Designing a minibinder against a cyclic phosphodiesterase-like protein

How can a small helical protein grip a surface where greasy and charged side chains lie side by side? That was the problem posed by this site on a cyclic phosphodiesterase-like protein from Bacteria division WOR-3. Hydrophobic groups need close-fitting cover, while charged ones need water or a polar partner. The structures and outcomes here were all computed, and none was tested by experiment.

The target sequence: MYYKKEVYSLWLMPTGRTRDDLQRLIVDLSKKHSTPRFEPHVTLIGEIQSPVSELKSKTEKLATLIEPLEIKLREVAYLNQFFRCMFIKAEKTKALMNARSIACTELAQDNDKNYMPHLSLMYGDLALSTKLGVIQEIGKELAVDFGITDFHLYYTGGQPIEWHPVLRVRLGC

The 75-residue starting binder: PLTDAEKEAYMLLQELYILADNGDYDIDEEVIAHLSPEELDIMIRLAERLIPTASPAKRRIYEAILAALRRRRAQ

Predicted structure:
């Protein structure tokens, strides 16, 4: 059994006002429902088990292969899964799915056929009636578009409060 | 107007739709496994009502879910 201290995730993150607005929503929902807080992000590849120095080097190389792209969020959805409790689905654009495919190849990670790009609003094990109430409050549609010009590599080997950035690298350079 | 049971069944049906739309058809049996016969019957009726009004793409997904619900109901 291995120790999980070398686990990272490759994230696509909003910036500016879009980031601030999404962060405010996440914090407000966390306060109302006593659930974990986290930074707004779309996971490109999650739970990468690798020494950080090797992963940083591979991520820097990967960034040279990927052009800036757009994330399109529209539908608020939910699953009975702790880390997908309430989220906004990201459109599977050609650019995003190509970036996912290249990233999986370059980082030697399995490209799960069930990959579902999304931006989480809440984590937790909430009752369906509570989730319905949240949707009634915030709406079933949250149209948010933002550009991605950087990769963000985060330590994600522990609880959300322990998550932190370890690399930010510009795309297409 | 929907009963409380129908509202819960609708929410579960939408969860199954998200999984199936993402291509995750095999895991819907795990979600379904804990449903009572009464809950399955409600889910089946809701899916049957949604199919005629769904777009062609959504219809295929709901038809796959309906087939899974019926398989579970029949055991």
């Amino acid at each position: 059994m291995y120790y999980k201290k070398e686990v990272y995730s490759l994230w696509l993150m909003p910036t500016g006002r879009t980031r601030d607005d999404l962060q405010r929503l996440i914090v407000d929902l966390s306060k109302k429902h006593s659930t974990p807080r986290f930074e707004p992000h779309v996971t490109l590849i999650g739970e990468i088990q690798s020494p950080v120095s090797e992963l940083k080097s591979k991520t820097e190389k990967l960034a040279t292969l990927i052009e800036p792209l757009e994330i399109k969020l529209r539908e608020v959805a939910y699953l009975n899964q702790f880390f997908r409790c309430m989220f906004i689905k990201a459109e599977k654009t050609k650019a995003l799915m190509n970036a996912r495919s290249i990233a999986c190849t370059e980082l030697a990670q399995d490209n799960d056929k069930n990959y579902m790009p999304h931006l989480s609003l809440m984590y937790g094990d909430l009752a369906l009636s509570t989730k319905l109430g949240v949707i009634q409050e915030i709406g079933k549609e949250l149209a948010v578009d933002f550009g991605i010009t950087d990769f963000h590599l985060y330590y994600t080997g522990g609880q959300p409060i322990e998550w932190h950035p370890v690399l930010r690298v510009r795309l297409g350079c | 107007p929907l009963t409380d049971a129908e509202k819960e069944a609708y929410m579960l049906l939408q969860e199954l739709y998200i999984l199936a739309d993402n291509g995750d058809y095999d895991i819907d049996e795990e979600v379904i496994a804990h449903l009572s016969p009464e809950e399955l019957d409600i889910m089946i009726r809701l899916a049957e009502r949604l199919i005629p009004t769904a777009s062609p793409a959504k219809r295929r997904i709901y038809e796959a879910i309906l087939a899974a619900l019926r398989r579970r109901r029949a055991q």

The binder began with its first helix laid across the site. Its Met11 rested against the target's Tyr78, on a strand, and Leu128, Lys131 and Leu132, on a helix. Further along, its Glu15, Ile18 and Leu19 covered the target's Leu79, while its Asp21, Asn22 and Asp24 made polar contacts. Each candidate was compared with the best binder so far, the working design.

The first candidate combined Leu12→Val in the first helix with Val31→Glu in the second, and was predicted to boost binding. Position 12 only grazed the target's Leu128 with either side chain, and position 31 had no lasting contact. Binder Glu15 shifted from the target's Asn80 toward Tyr78. These contacts did not explain the gain, and neither mutation could be credited alone. Both entered the working design.

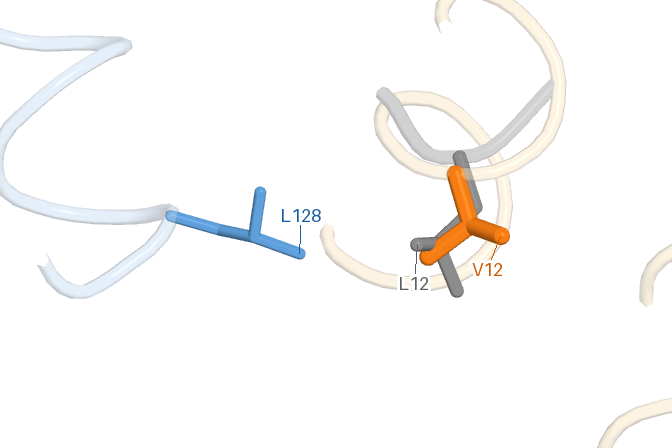
Leu12→Val beside target Leu128, with the old side chain in gray, the new one in orange and the target's residues in blue. The close-ups each come from a single predicted structure, whose polar contacts are dashed; a bond that most other predictions lack is treated as absent in the text.

Asp24→Glu, in the loop after the first helix, left predicted binding about the same. In the working design, Asp24 had no consistent hold on the target. Glutamate, one carbon longer, reached a salt bridge with target Arg84 and lay against Asn114. However, binder Asp26 lost its salt bridge to target Lys113, so one ion pair may simply have replaced another. The mutation was not kept.

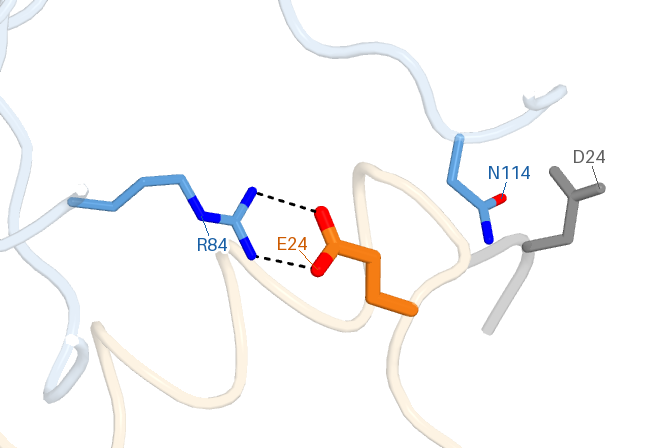
Asp24→Glu with target Arg84 and Asn114, the old binder overlaid on the new pose.

With Lys7→Gln and Met11→Leu, both in the first helix, the modelled interaction got much weaker. The binder could no longer be placed reliably, leaving no new contacts to read. Lys7 had made no stable contact, whereas Met11 had touched the target's Tyr78, Leu128, Lys131 and Leu132. That made position 11 the likelier cause, though the pair could not establish it.

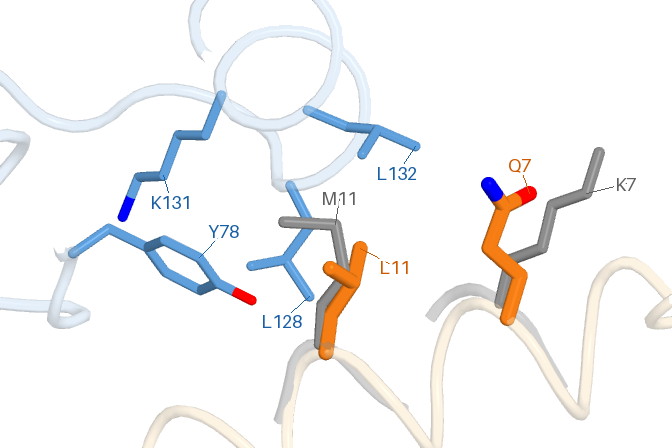
Met11→Leu and Lys7→Gln, with target Tyr78, Leu128, Lys131 and Leu132.

Glu8→Arg with Met11→Gln, in the same helix, brought a large predicted loss, and the binding pose became uncertain. Glu8 had leaned on target Leu128, and arginine reversed its charge. Glutamine roughly matched methionine's length but offered a polar amide to a largely hydrophobic patch. Either could have been costly, and both were dropped.

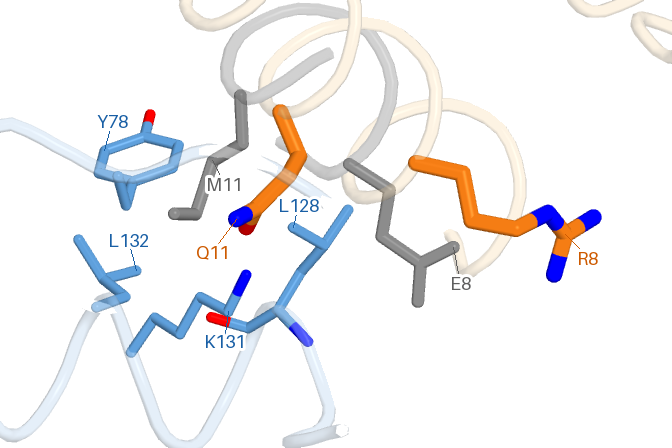
Met11→Gln and Glu8→Arg overlaid on the earlier design's pose, with target Tyr78, Leu128, Lys131 and Leu132.

Met11→Leu by itself was computed to be strongly unfavorable, again without a trustworthy pose. Since leucine is also hydrophobic, greasiness was evidently not enough. Methionine's longer, unbranched, flexible chain probably fitted between the target's Tyr78 and the neighboring helix in a way that leucine could not.

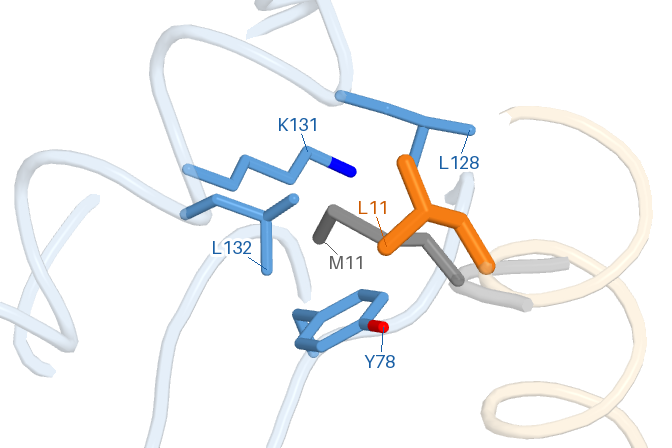
Met11→Leu with target Tyr78, Leu128, Lys131 and Leu132.

Next came Glu15→Gln and Asn22→Tyr in the first helix, together predicted to diminish binding sharply. No dependable pose emerged. Glu15 had lain against the target's Tyr78 and Leu79, and glutamine kept its shape but removed its charge. Asn22 had hydrogen-bonded to target Lys92 and the backbone of Asn114 while touching Met116. A bulky ring may not have suited that polar niche, but the two effects could not be separated.

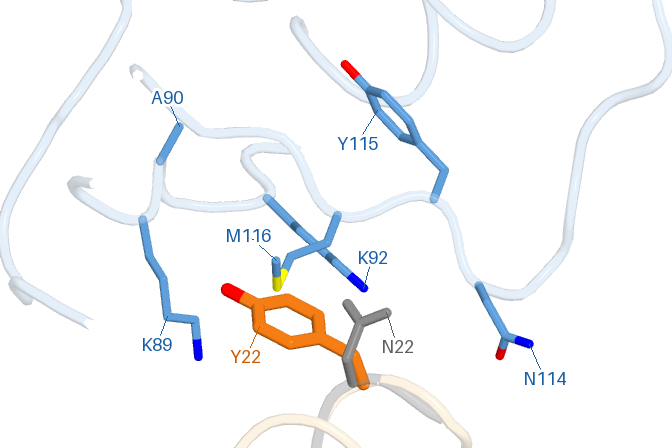
Asn22→Tyr overlaid on the earlier design's pose, among target residues including Lys92, Asn114 and Met116.

Asp24→Glu returned alongside Ile27→Asn in the second helix, and the modelled interaction got stronger. Glu24 again reached the target's Arg84 and Asn114, and binder Lys7 settled against target Leu132. The salt bridge from binder Asp26 to target Lys113 disappeared, as did the hydrogen bond from Met11's backbone to target Tyr78. Because Glu24 alone had been neutral, the gain seemed to require Asn27. Yet position 27 had no lasting target contact before or after, so any effect was presumably indirect. Both mutations were carried forward.

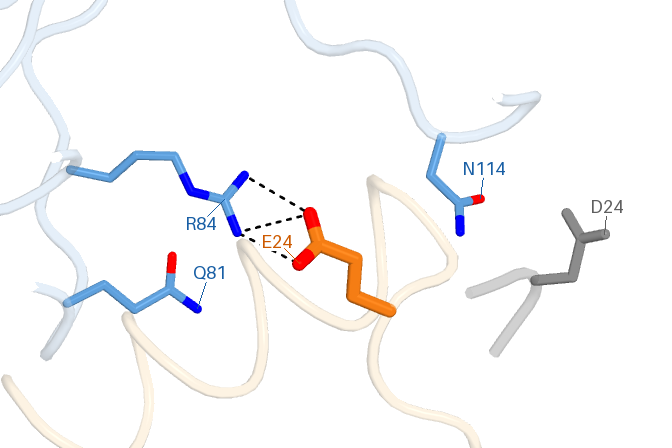
Asp24→Glu with target Gln81, Arg84 and Asn114, the old binder overlaid on the new pose.

Pairing Glu15→Gln with Leu19→Val was predicted to be very harmful, and left the binder without a well-defined position. Both original side chains had covered target Leu79 from the first helix. Valine is shorter than leucine and less comfortable in a helix, so it may have loosened that cover. This was also another loss involving Gln15, which suggested, without proving, that the negative charge mattered.

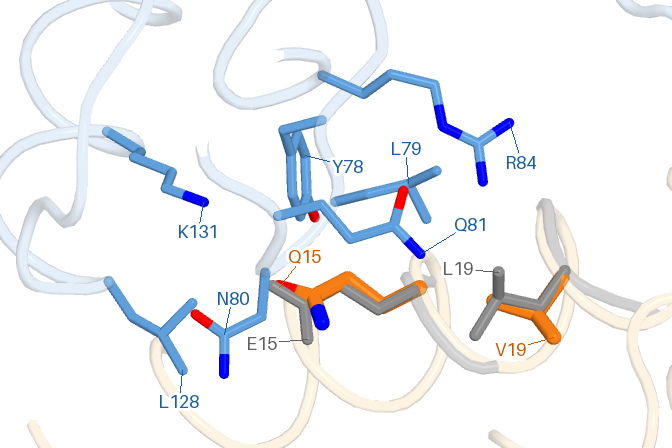
Glu15→Gln and Leu19→Val overlaid on the earlier design's pose, with target residues including Tyr78, Leu79 and Lys131.

Met11→Leu with Arg60→Pro, in the fourth helix, gave a predicted loss. This time the pose could be read: Leu11 still touched the target's Tyr78, Leu128 and Leu132, but no longer Lys131. Position 60 had no regular target contact in either form, although proline can disturb a helix. New salt bridges, from binder Glu15 to target Lys131 and binder Lys58 to target Glu75, did not make up the difference.

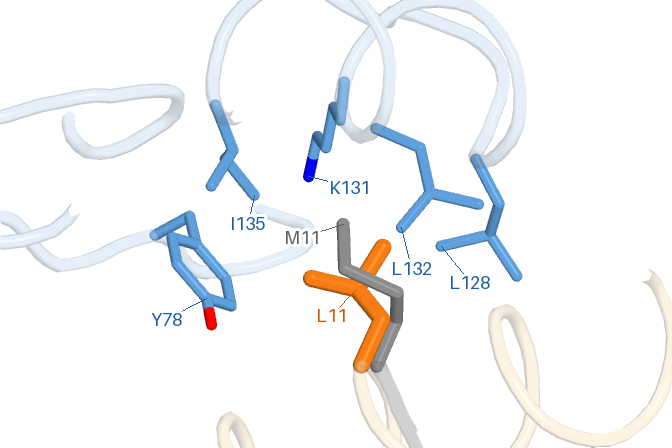
Met11→Leu with target Tyr78, Leu128, Lys131, Leu132 and Ile135.

Tried alone on this newer working design, Met11→Leu was computed to be unfavorable, though less severely than on the earlier one. The contact with target Lys131 was again missing. Proline was therefore not needed to produce a loss, and leucine's shorter reach looked the likely explanation. Methionine stayed.

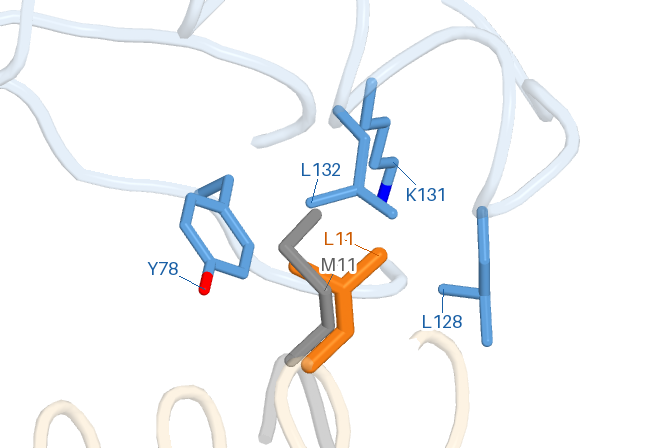
Met11→Leu among target Tyr78, Leu128, Lys131 and Leu132.

The modelled interaction weakened greatly with Val12→Ala in the first helix and Glu24→Val in the loop, and no reliable pose remained. Val12 had merely brushed target Leu128, while Glu24 had paired with target Arg84, which valine cannot do. Still, Asp24 had managed without that bridge. Valine's hydrophobic, branched shape may have suited the loop poorly, or alanine may have removed useful packing.

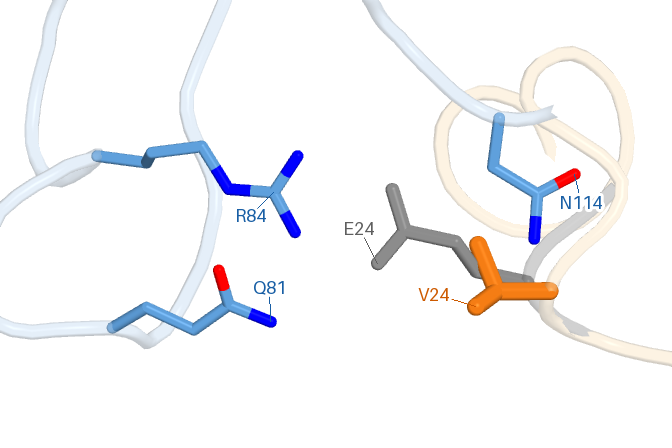
Glu24→Val overlaid on the earlier design's pose, with target Gln81, Arg84 and Asn114.

Glu15→Trp and Asn22→His, both in the first helix, were computed to be highly unfavorable, with the binder's placement unresolved. Tryptophan put a large ring where glutamate had fitted against the target's Tyr78 and Leu79. Histidine can form hydrogen bonds, but perhaps not with the geometry asparagine had offered the backbone of target Asn114. Neither was kept.

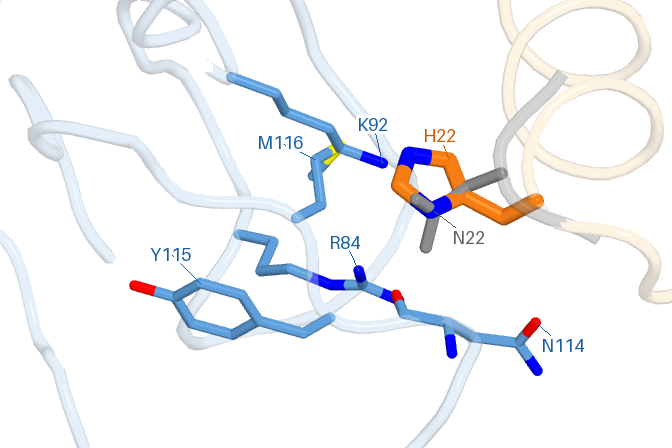
Asn22→His overlaid on the earlier design's pose, near target residues including Lys92, Asn114 and Met116.

For Gln14→Lys with Ile18→Phe, a turn apart on the first helix, the result was a large predicted loss. Again the pose was uncertain. Gln14 had rested on target Tyr78, and Ile18 on target Ala77 and Leu79. Phenylalanine may have been too bulky there, and lysine added positive charge facing a lysine-rich site.

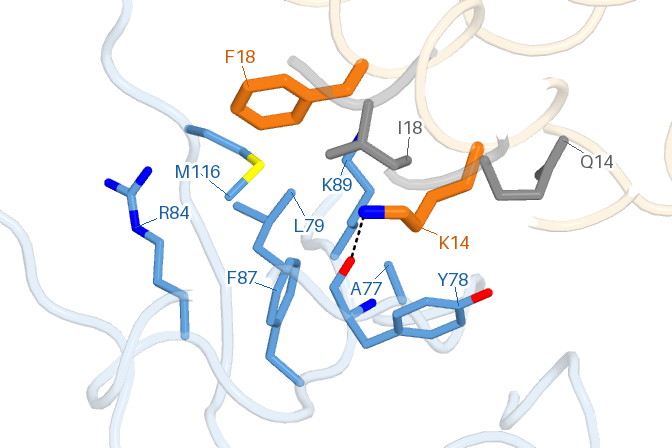
Ile18→Phe and Gln14→Lys, with target residues including Ala77, Tyr78 and Leu79.

Gln14→Asp, on its own, was predicted to be helpful. Where glutamine had only leaned on target Tyr78, aspartate kept that contact, hydrogen-bonded to the tyrosine and formed a salt bridge with Lys140 in a target loop. Binder Glu15 also paired with target Lys131, and binder Glu8 touched target Leu128 and Ser129. A short acidic side chain apparently matched this spot, consistent with the earlier loss involving lysine. Asp14 joined the working design.

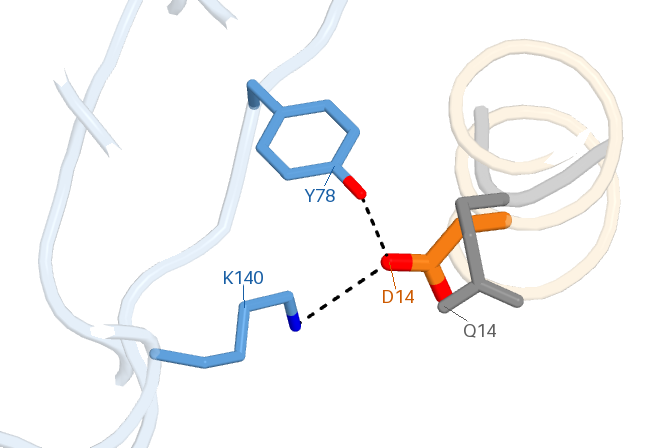
Gln14→Asp with target Tyr78 and Lys140.

Asp4→Leu in the first helix and His34→Lys in the second together produced a predicted gain. Position 4 made no persistent target contact either way, and Lys34 only skimmed target Asn80, where histidine had had no regular contact. Binder Glu31 now hydrogen-bonded to that asparagine, while binder Glu8 left target Ser129. The new hydrogen bond may have helped, but the cause remained unclear. Both mutations were kept.

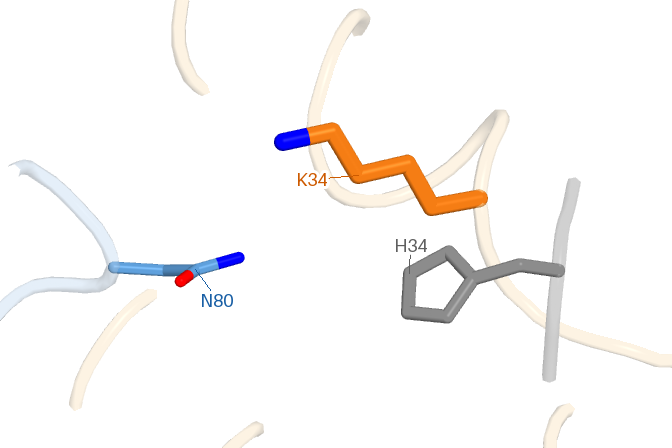
His34→Lys beside target Asn80.

That candidate was the best overall, with a confidently modelled interface and predicted binding far better than at the start. It carried Asp4→Leu, Leu12→Val, Gln14→Asp, Asp24→Glu, Ile27→Asn, Val31→Glu and His34→Lys.

The final sequence: PLTLAEKEAYMVLDELYILADNGEYDNDEEEIAKLSPEELDIMIRLAERLIPTASPAKRRIYEAILAALRRRRAQ

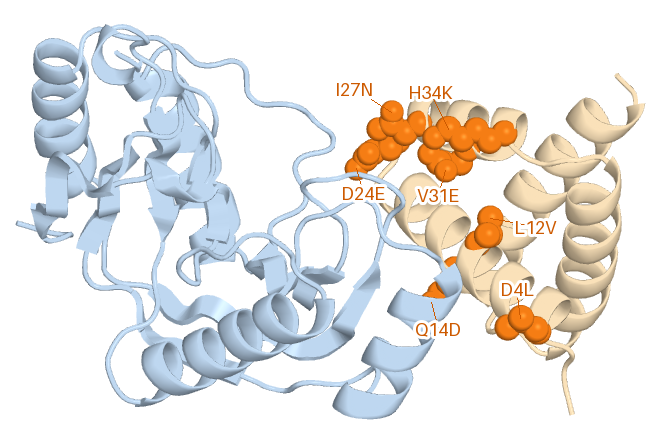
The whole final complex, with the target in pale blue, the binder in pale orange and the side chains that differ from the start as orange spheres.

So what did this target want? The predictions favored a helix with a close-fitting hydrophobic center. The firmest case was the binder's long, flexible Met11, set against target Tyr78, Leu128, Lys131 and Leu132. The aliphatic Ile18 and Leu19 covered target Leu79, although they were only ever mutated together with other positions.

Around that center, the predictions favored acidic side chains facing the target's positive charges. Asp14, paired with target Lys140, had the most direct support. The binder's Glu15 met Lys131, its Asp21 met Lys89 and its Glu24 met Arg84, while its compact Asn22 hydrogen-bonded to Lys92 and the Asn114 backbone. An added salt bridge did not guarantee a predicted gain.

The clearest thing to avoid was leucine at binder position 11. On the weaker evidence of paired mutations, the predictions also argued against glutamine at 11, positive charge at 8 or 14, removing the acid at 15 or 24, shortening the side chain at 19, and aromatic rings at 15, 18 or 22.